# Designing a minibinder against a helix-turn-helix protein

The target is a helix-turn-helix domain-containing protein from Actinomycetes, and its sequence here may represent just one domain. The binding site runs along its C-terminal helical region and takes in a patch nearer the N-terminus.

Target sequence: MVAADYTPAQVAQRLRMSRTHLYKLLDSGQIPSHSVGRDRRVSGRDVVAFERRRQEERRALAERFASAEAIRRGAVEELAAEP

Starting binder, 94 residues: GKSFLEILREIVENDDDFEEDERPFFERSEEEQQKEIKRLAKSGKKEEAARKFGRVAFFKFRKEAKKIVPLDKEEEKELFVLAMRLFIERLAKQ

Computed backbone of the complex, before any changes:
Amino acid sequence: MVAADYTPAQVAQRLRMSRTHLYKLLDSGQIPSHSVGRDRRVSGRDVVAFERRRQEERRALAERFASAEAIRRGAVEELAAEP
Amino acid sequence: GKSFLEILREIVENDDDFEEDERPFFERSEEEQQKEIKRLAKSGKKEEAARKFGRVAFFKFRKEAKKIVPLDKEEEKELFVLAMRLFIERLAKQ
């Protein structure tokens, strides 16, 4: 993956997203792309970089959500308590 | 009885819109929702409390998740369960 250029369809499959959503990311520049004639291509380096950023964002979301709920939701202590 | 995490996993697997009879609860403020959840838990209705908590929490989580790179449904469910496991771990340390 890293050393080659990939089509949007291949990228969407790897990233497990719809082609519609992928094109939004390409059009906004969140995933860099380039043209080969009328076709669009994405470098493997950029796919890997995006995957890394996505994984970091997902983990951060889970941690942020967990921290906010724990701090503000004292009521759930009784729900999480073991017998 | 089912554990809290077991109930949460059931909620994400049944990924429903709230029922019409649940609408008044979901239209309440977060403070009012928390009070009702706490009341149910203290009265011994822990499964009902956990389900109400889980549905609100999953709705909030999905709203936040849509702000970043889209997840497929299975990734979204797994990430929510991870978030709730981290949440429980933080409670255990307090």

All structures and binding outcomes here come from computation, not experiment. Each round mutates the incumbent, the best binder so far, and is compared with it. The starting design has no reliably modelled position on the target.

## Round 1: Q34A/A57V

With Q34A/A57V, the design ranks lower. The mutations trim a polar side chain in binder helix 3 and enlarge a hydrophobic one in helix 4. Neither version docks convincingly, so contacts cannot explain the difference. The starting design stays.

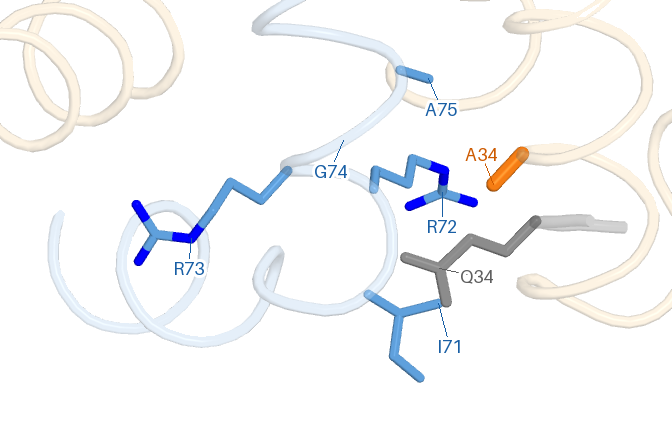
Q34A with target I71 through A75; close-ups show the old side chain in gray, the new in orange and target residues in blue. Each close-up shows one of several predicted models, with close polar atoms joined by dashes; the text follows the consensus of the predictions, so the two can differ.

## Round 2: A50I/R90K

A50I/R90K is predicted to bind better and becomes the incumbent. A credible complex now appears. Binder I50, in helix 4, rests against target L79, a natural hydrophobic partner. Binder K90, in helix 5, forms a salt bridge with target E63 and lies along A66, S67 and A70. Either mutation, or both, could be responsible.

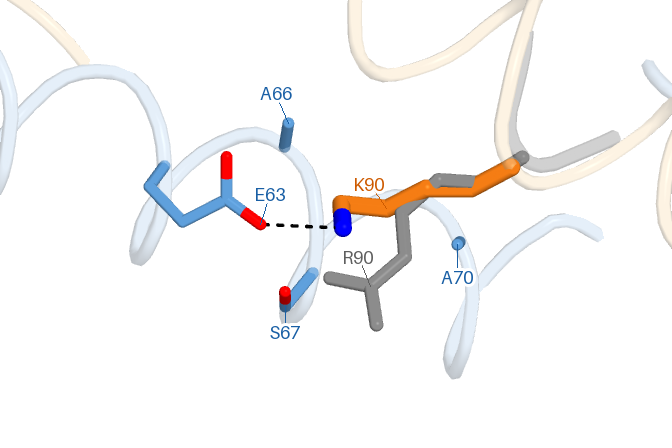
R90K with target E63, A66, S67 and A70.

## Round 3: F61K/A65V

Predicted binding is far weaker with F61K/A65V. In the incumbent's helix 4, F61 packs against target L61 and F65, while A65 grazes target L61. The variant loses its defined binding mode and is discarded. Putting a charge on this hydrophobic patch is a plausible cause, though the bulkier valine may contribute.

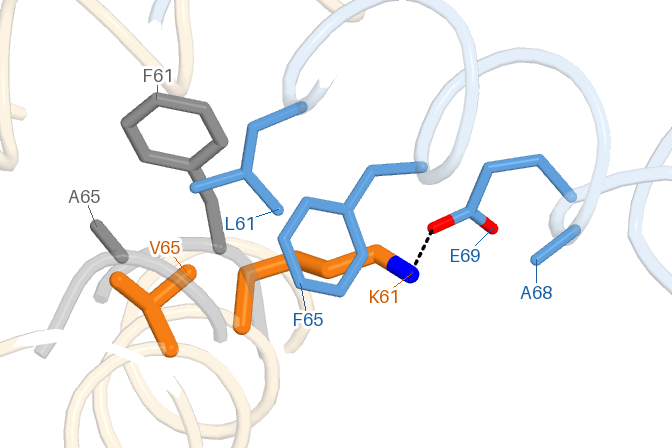
F61K/A65V with target L61, F65, A68 and E69.

## Round 4: M84K

M84K is predicted to be damaging and is not kept. Binder M84, in helix 5, lies against target F65, and with lysine the model can no longer place the binder reliably. The aromatic ring probably favors an uncharged, nonpolar neighbor.

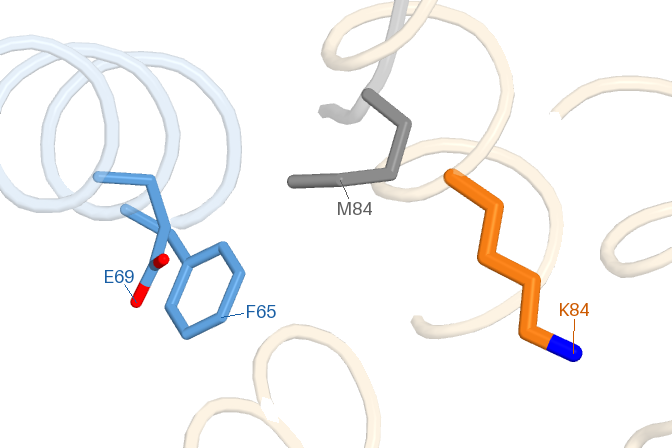
M84K, overlaid on the earlier design's pose, with target F65 and E69.

## Round 5: F4Y/E30Q

The F4Y/E30Q variant ranks lower, leaving the incumbent in place. Binder F4, in helix 1, contacts target L79 and A80, and binder E30, in helix 3, pairs with target R72. The mutations add a hydroxyl at a nonpolar contact and neutralize a salt-bridge partner. Docking becomes uncertain, but the two effects cannot be separated.

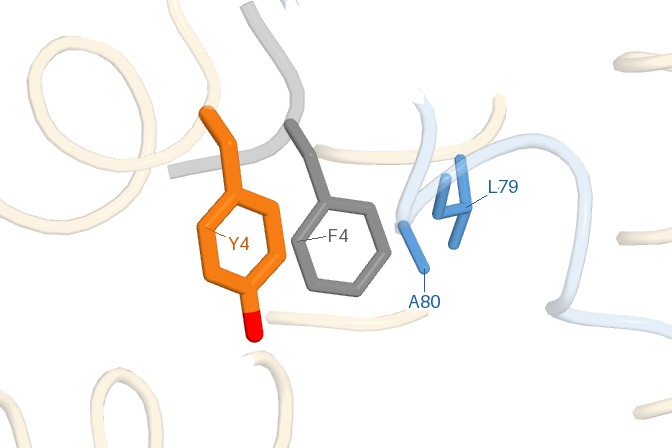
F4Y with target L79 and A80.

## Round 6: L79T

L79T strengthens predicted binding and is carried forward. The binder's helix 5 leucine packed against target R58 and A62; threonine keeps the R58 contact and adds a hydrogen bond to it. Target R58 also switches its salt bridge from binder E75 to E78, and binder D72 replaces P70 against target H21. A small hydroxyl-bearing side chain seems to suit the arginine better.

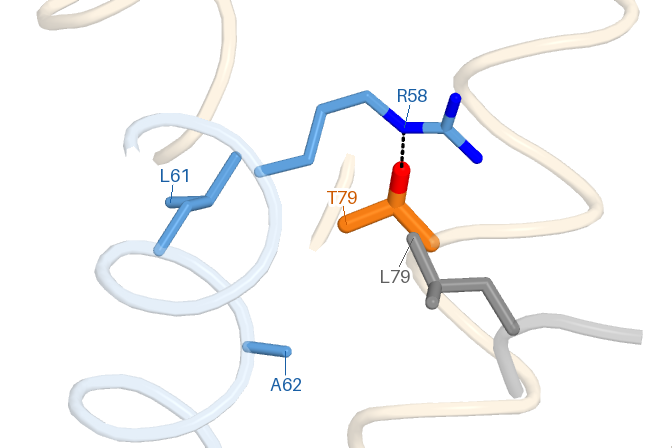
L79T with target R58, L61 and A62.

## Round 7: P70L

P70L is predicted to be tolerated, with essentially no change in rank. In the loop between binder helices 4 and 5, proline makes a backbone hydrogen bond to target R54. Leucine retains it, adds another to target H21, and packs against H21 and K24. These extra contacts bring no clear benefit, and the incumbent stands.

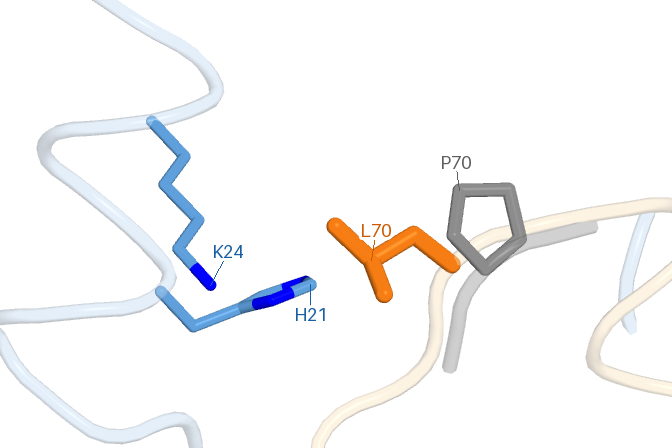
P70L with target H21 and K24.

## Round 8: F4V/E30D/P70Q

F4V/E30D/P70Q ranks about level and is not adopted. Binder V4 only brushes target L79, where phenylalanine covered L79 and A80. Binder D30 forms a salt bridge with target R72, which E30 scarcely reaches in the current model, and Q70 preserves the backbone bond to target R54. Gains and losses may cancel.

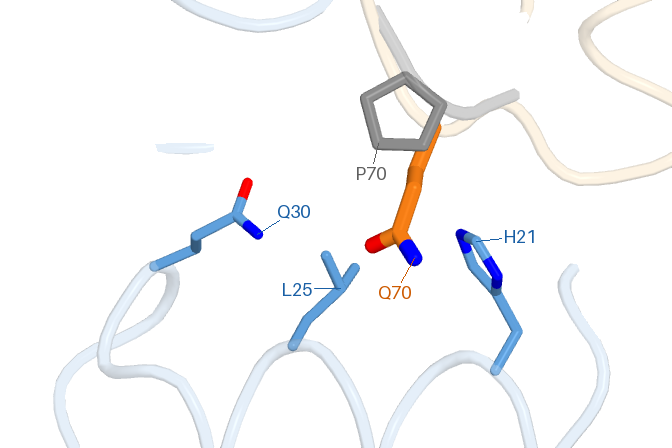
P70Q with target H21, L25 and Q30.

## Round 9: K46R

K46R leaves predicted binding about the same, so the incumbent holds. The binder's helix 4 lysine touches target L79 and hydrogen-bonds to the A81 backbone. Arginine instead contacts target L79 and E82, bonding to both backbones, while binder K60 loses its salt bridge to target E69. Either basic side chain appears able to engage the target's tail.

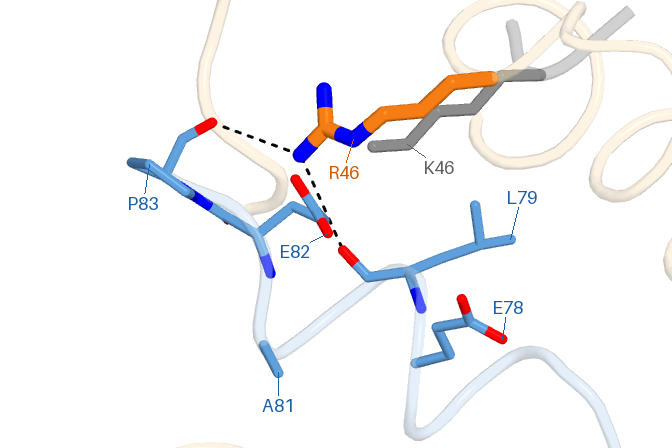
K46R with target E78, L79, A81, E82 and P83.

## Round 10: K46R/F87L

K46R/F87L is predicted to be advantageous, and both mutations join the incumbent. Binder R46 bonds to the backbone of target L79 and A81 and rests on P83. In binder helix 5, L87 keeps phenylalanine's contacts with target E69 and A70 but gives up A66 and V76. Since K46R alone was neutral, the gain points to F87L, alone or in combination. Leucine may fit more comfortably, though the contacts do not show why.

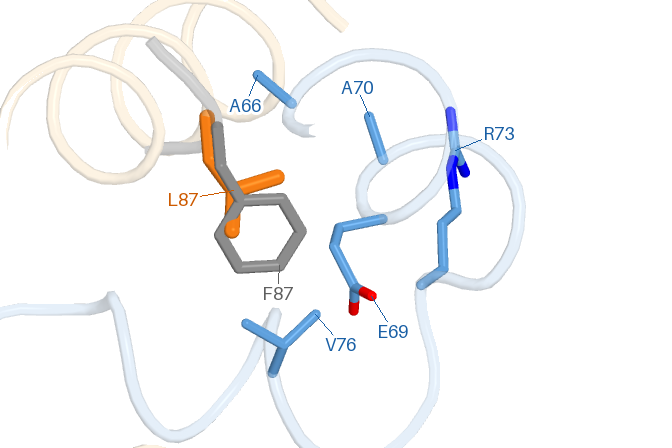
F87L with target A66, E69, A70, R73 and V76.

## Round 11: F61P

F61P ranks far lower and is dropped. Binder F61 covered target L61 and F65; with proline, no dependable complex emerges. Loss of hydrophobic packing would fit both this result and round 3, although proline may also distort helix 4.

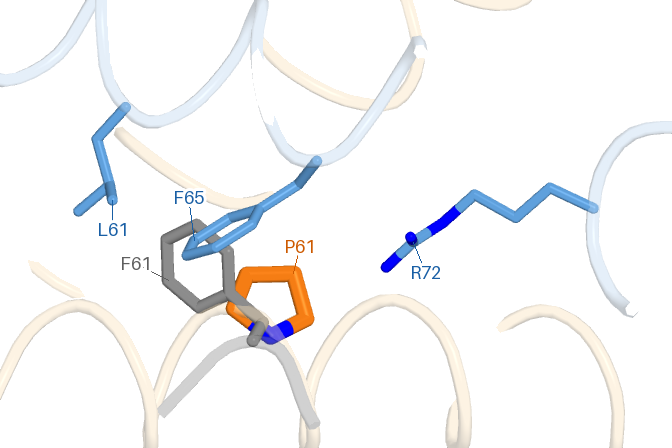
F61P with target L61, F65 and R72.

## Round 12: F53R/F61Y/L82F

F53R/F61Y/L82F is predicted to bind much worse and is set aside. Binder F53, in helix 4, contacted target V76 and L79; F61 contacted target L61 and F65; and L82, in helix 5, contacted target R59 and A62. Added charge, a hydroxyl and extra bulk together leave the binding mode unresolved, so no single mutation can be blamed.

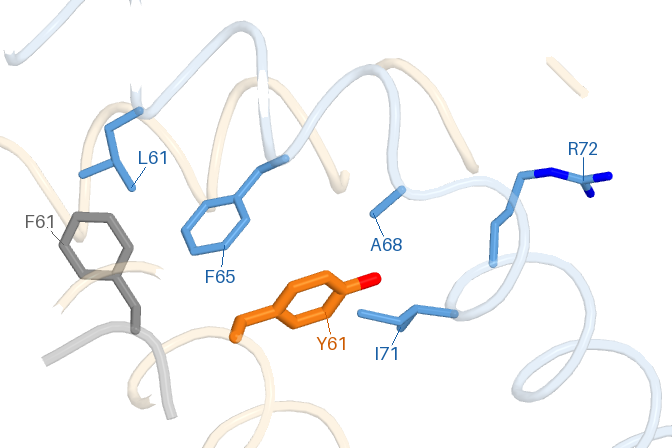
F61Y with target L61, F65, A68, I71 and R72.

## Round 13: D72S

Predicted binding is stronger with D72S, giving a new incumbent. The binder's loop aspartate lay against target H21. Serine keeps that contact, reaches target M17 and adds a backbone hydrogen bond to H21. Nearby, binder P70 meets target L25, E75 meets target R54, and E78 gains a salt bridge to target R16. The smaller, neutral residue may let the loop settle closer.

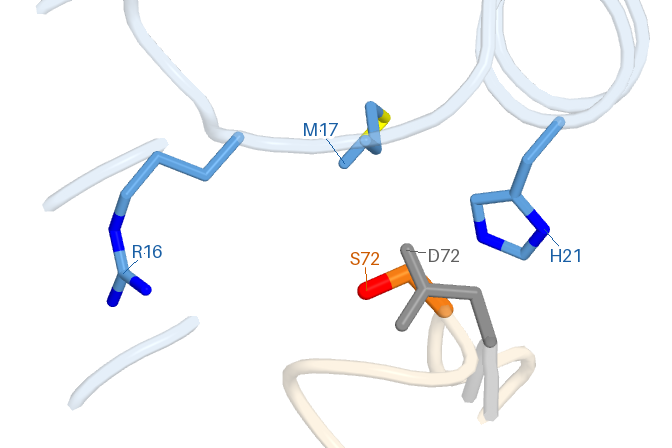
D72S with target R16, M17 and H21.

## Round 14: E30K/A41V

E30K/A41V is predicted to be tolerated, but ranks about the same and is not retained. Binder K30 replaces a salt bridge to target R72 with a like-charge encounter, while V41, also in helix 3, skims target E78 as well as the L79 that alanine grazed. That the charge reversal passes suggests this salt bridge is dispensable here.

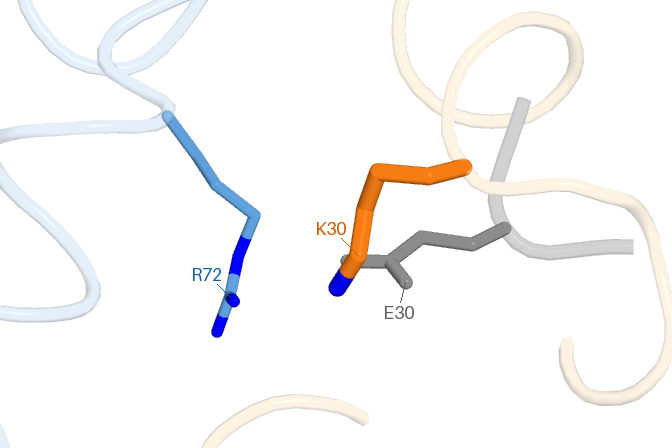
E30K with target R72.

## Round 15: K38L

K38L makes little difference to the ranking, and the incumbent remains. The binder's helix 3 lysine lies against target G74 and A75, whereas leucine contacts A75 and E78. This position apparently accepts either a charged or a nonpolar side chain.

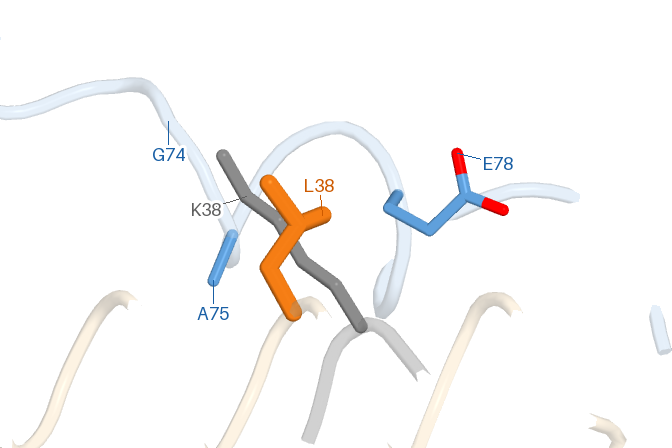
K38L with target G74, A75 and E78.

## Round 16: E30Q/F80G

E30Q/F80G is predicted to be severely damaging and is rejected. Binder Q30 exchanges the salt bridge to target R72 for a hydrogen bond. In helix 5, F80 packed against target F65, but glycine makes no lasting contact. Binder F53 also loses target L79. Given round 14, F80G is the likelier culprit, since it removes an aromatic contact and may loosen the helix. However, neither mutation is tested alone, and E30Q also accompanied the drop in round 5.

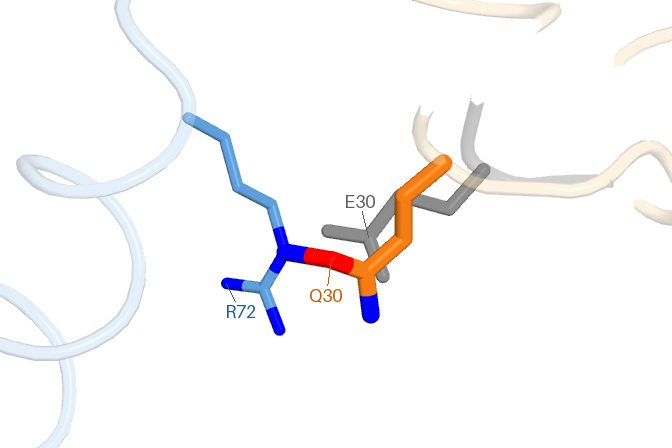
E30Q with target R72, the old binder overlaid on the new pose.

## Round 17: Q34D/P70L/L86F

Q34D/P70L/L86F ranks higher and becomes the incumbent. Binder Q34 only grazed target R72, G74 and A75; aspartate forms a salt bridge with R72 and packs against the other two. Binder L70 trades proline's contacts with target L25 and Q30 for H21 and K24, keeping the backbone bond to R54 but not to H21. In helix 5, F86 extends leucine's contacts with target A62 and E63 to R59. P70L was neutral in an earlier background, but these mutations' shares of the gain are unknown.

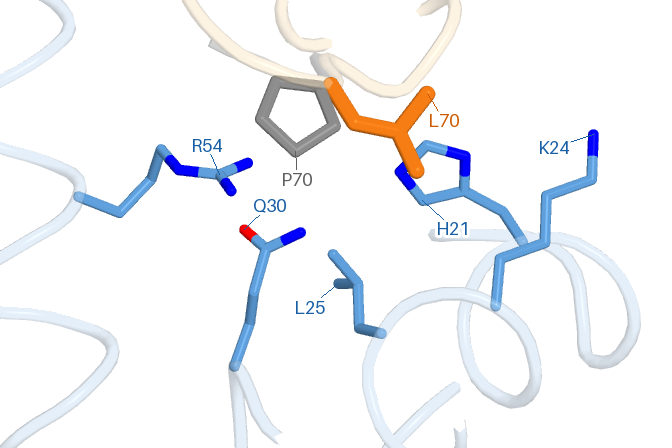
P70L with target H21, K24, L25, Q30 and R54.

## The final design

The best design overall carries Q34D/K46R/A50I/P70L/D72S/L79T/L86F/F87L/R90K. It ranks far above the start and has a confidently predicted interface.

Final sequence: GKSFLEILREIVENDDDFEEDERPFFERSEEEQDKEIKRLAKSGKREEAIRKFGRVAFFKFRKEAKKIVLLSKEEEKETFVLAMRFLIEKLAKQ

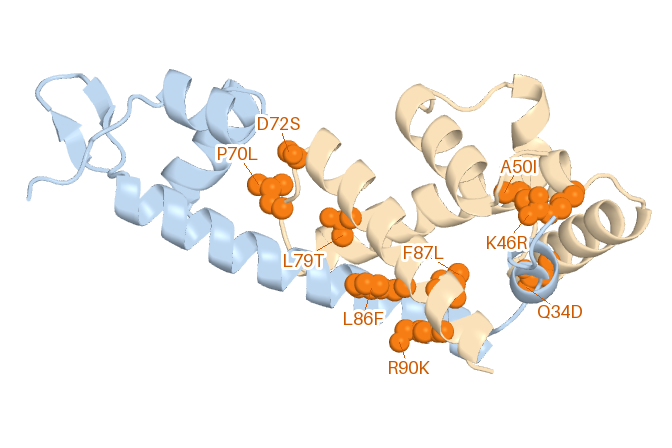
The final complex, with the target pale blue, the binder pale orange and side chains that differ from the start as orange spheres.

## What this target wants from a binder

The predictions favor nonpolar coverage of two patches. Target F65 is met by binder F61 and M84, and target V76 and L79 by a cluster including binder F4, I37, I50 and F53. Leucine suits binder position 87, beside target E69 and A70.

Around these patches, the models favor small polar residues at binder 72 and 79: serine beside target H21 and threonine bonding to target R58. Complementary charges complete the interface, though their individual value is unproven: binder D34 faces target R72, E75 faces R54, E78 faces R16 and R58, and K90 faces E63. Binder positions 30, 38, 46 and 70 accept some variation.

The predictions argue against lysine at binder 84 and proline at 61 and, less certainly, against any polar replacement at 53 or 61 or glycine at 80. Above all, they favor keeping target F65 covered by hydrophobic side chains on intact helices.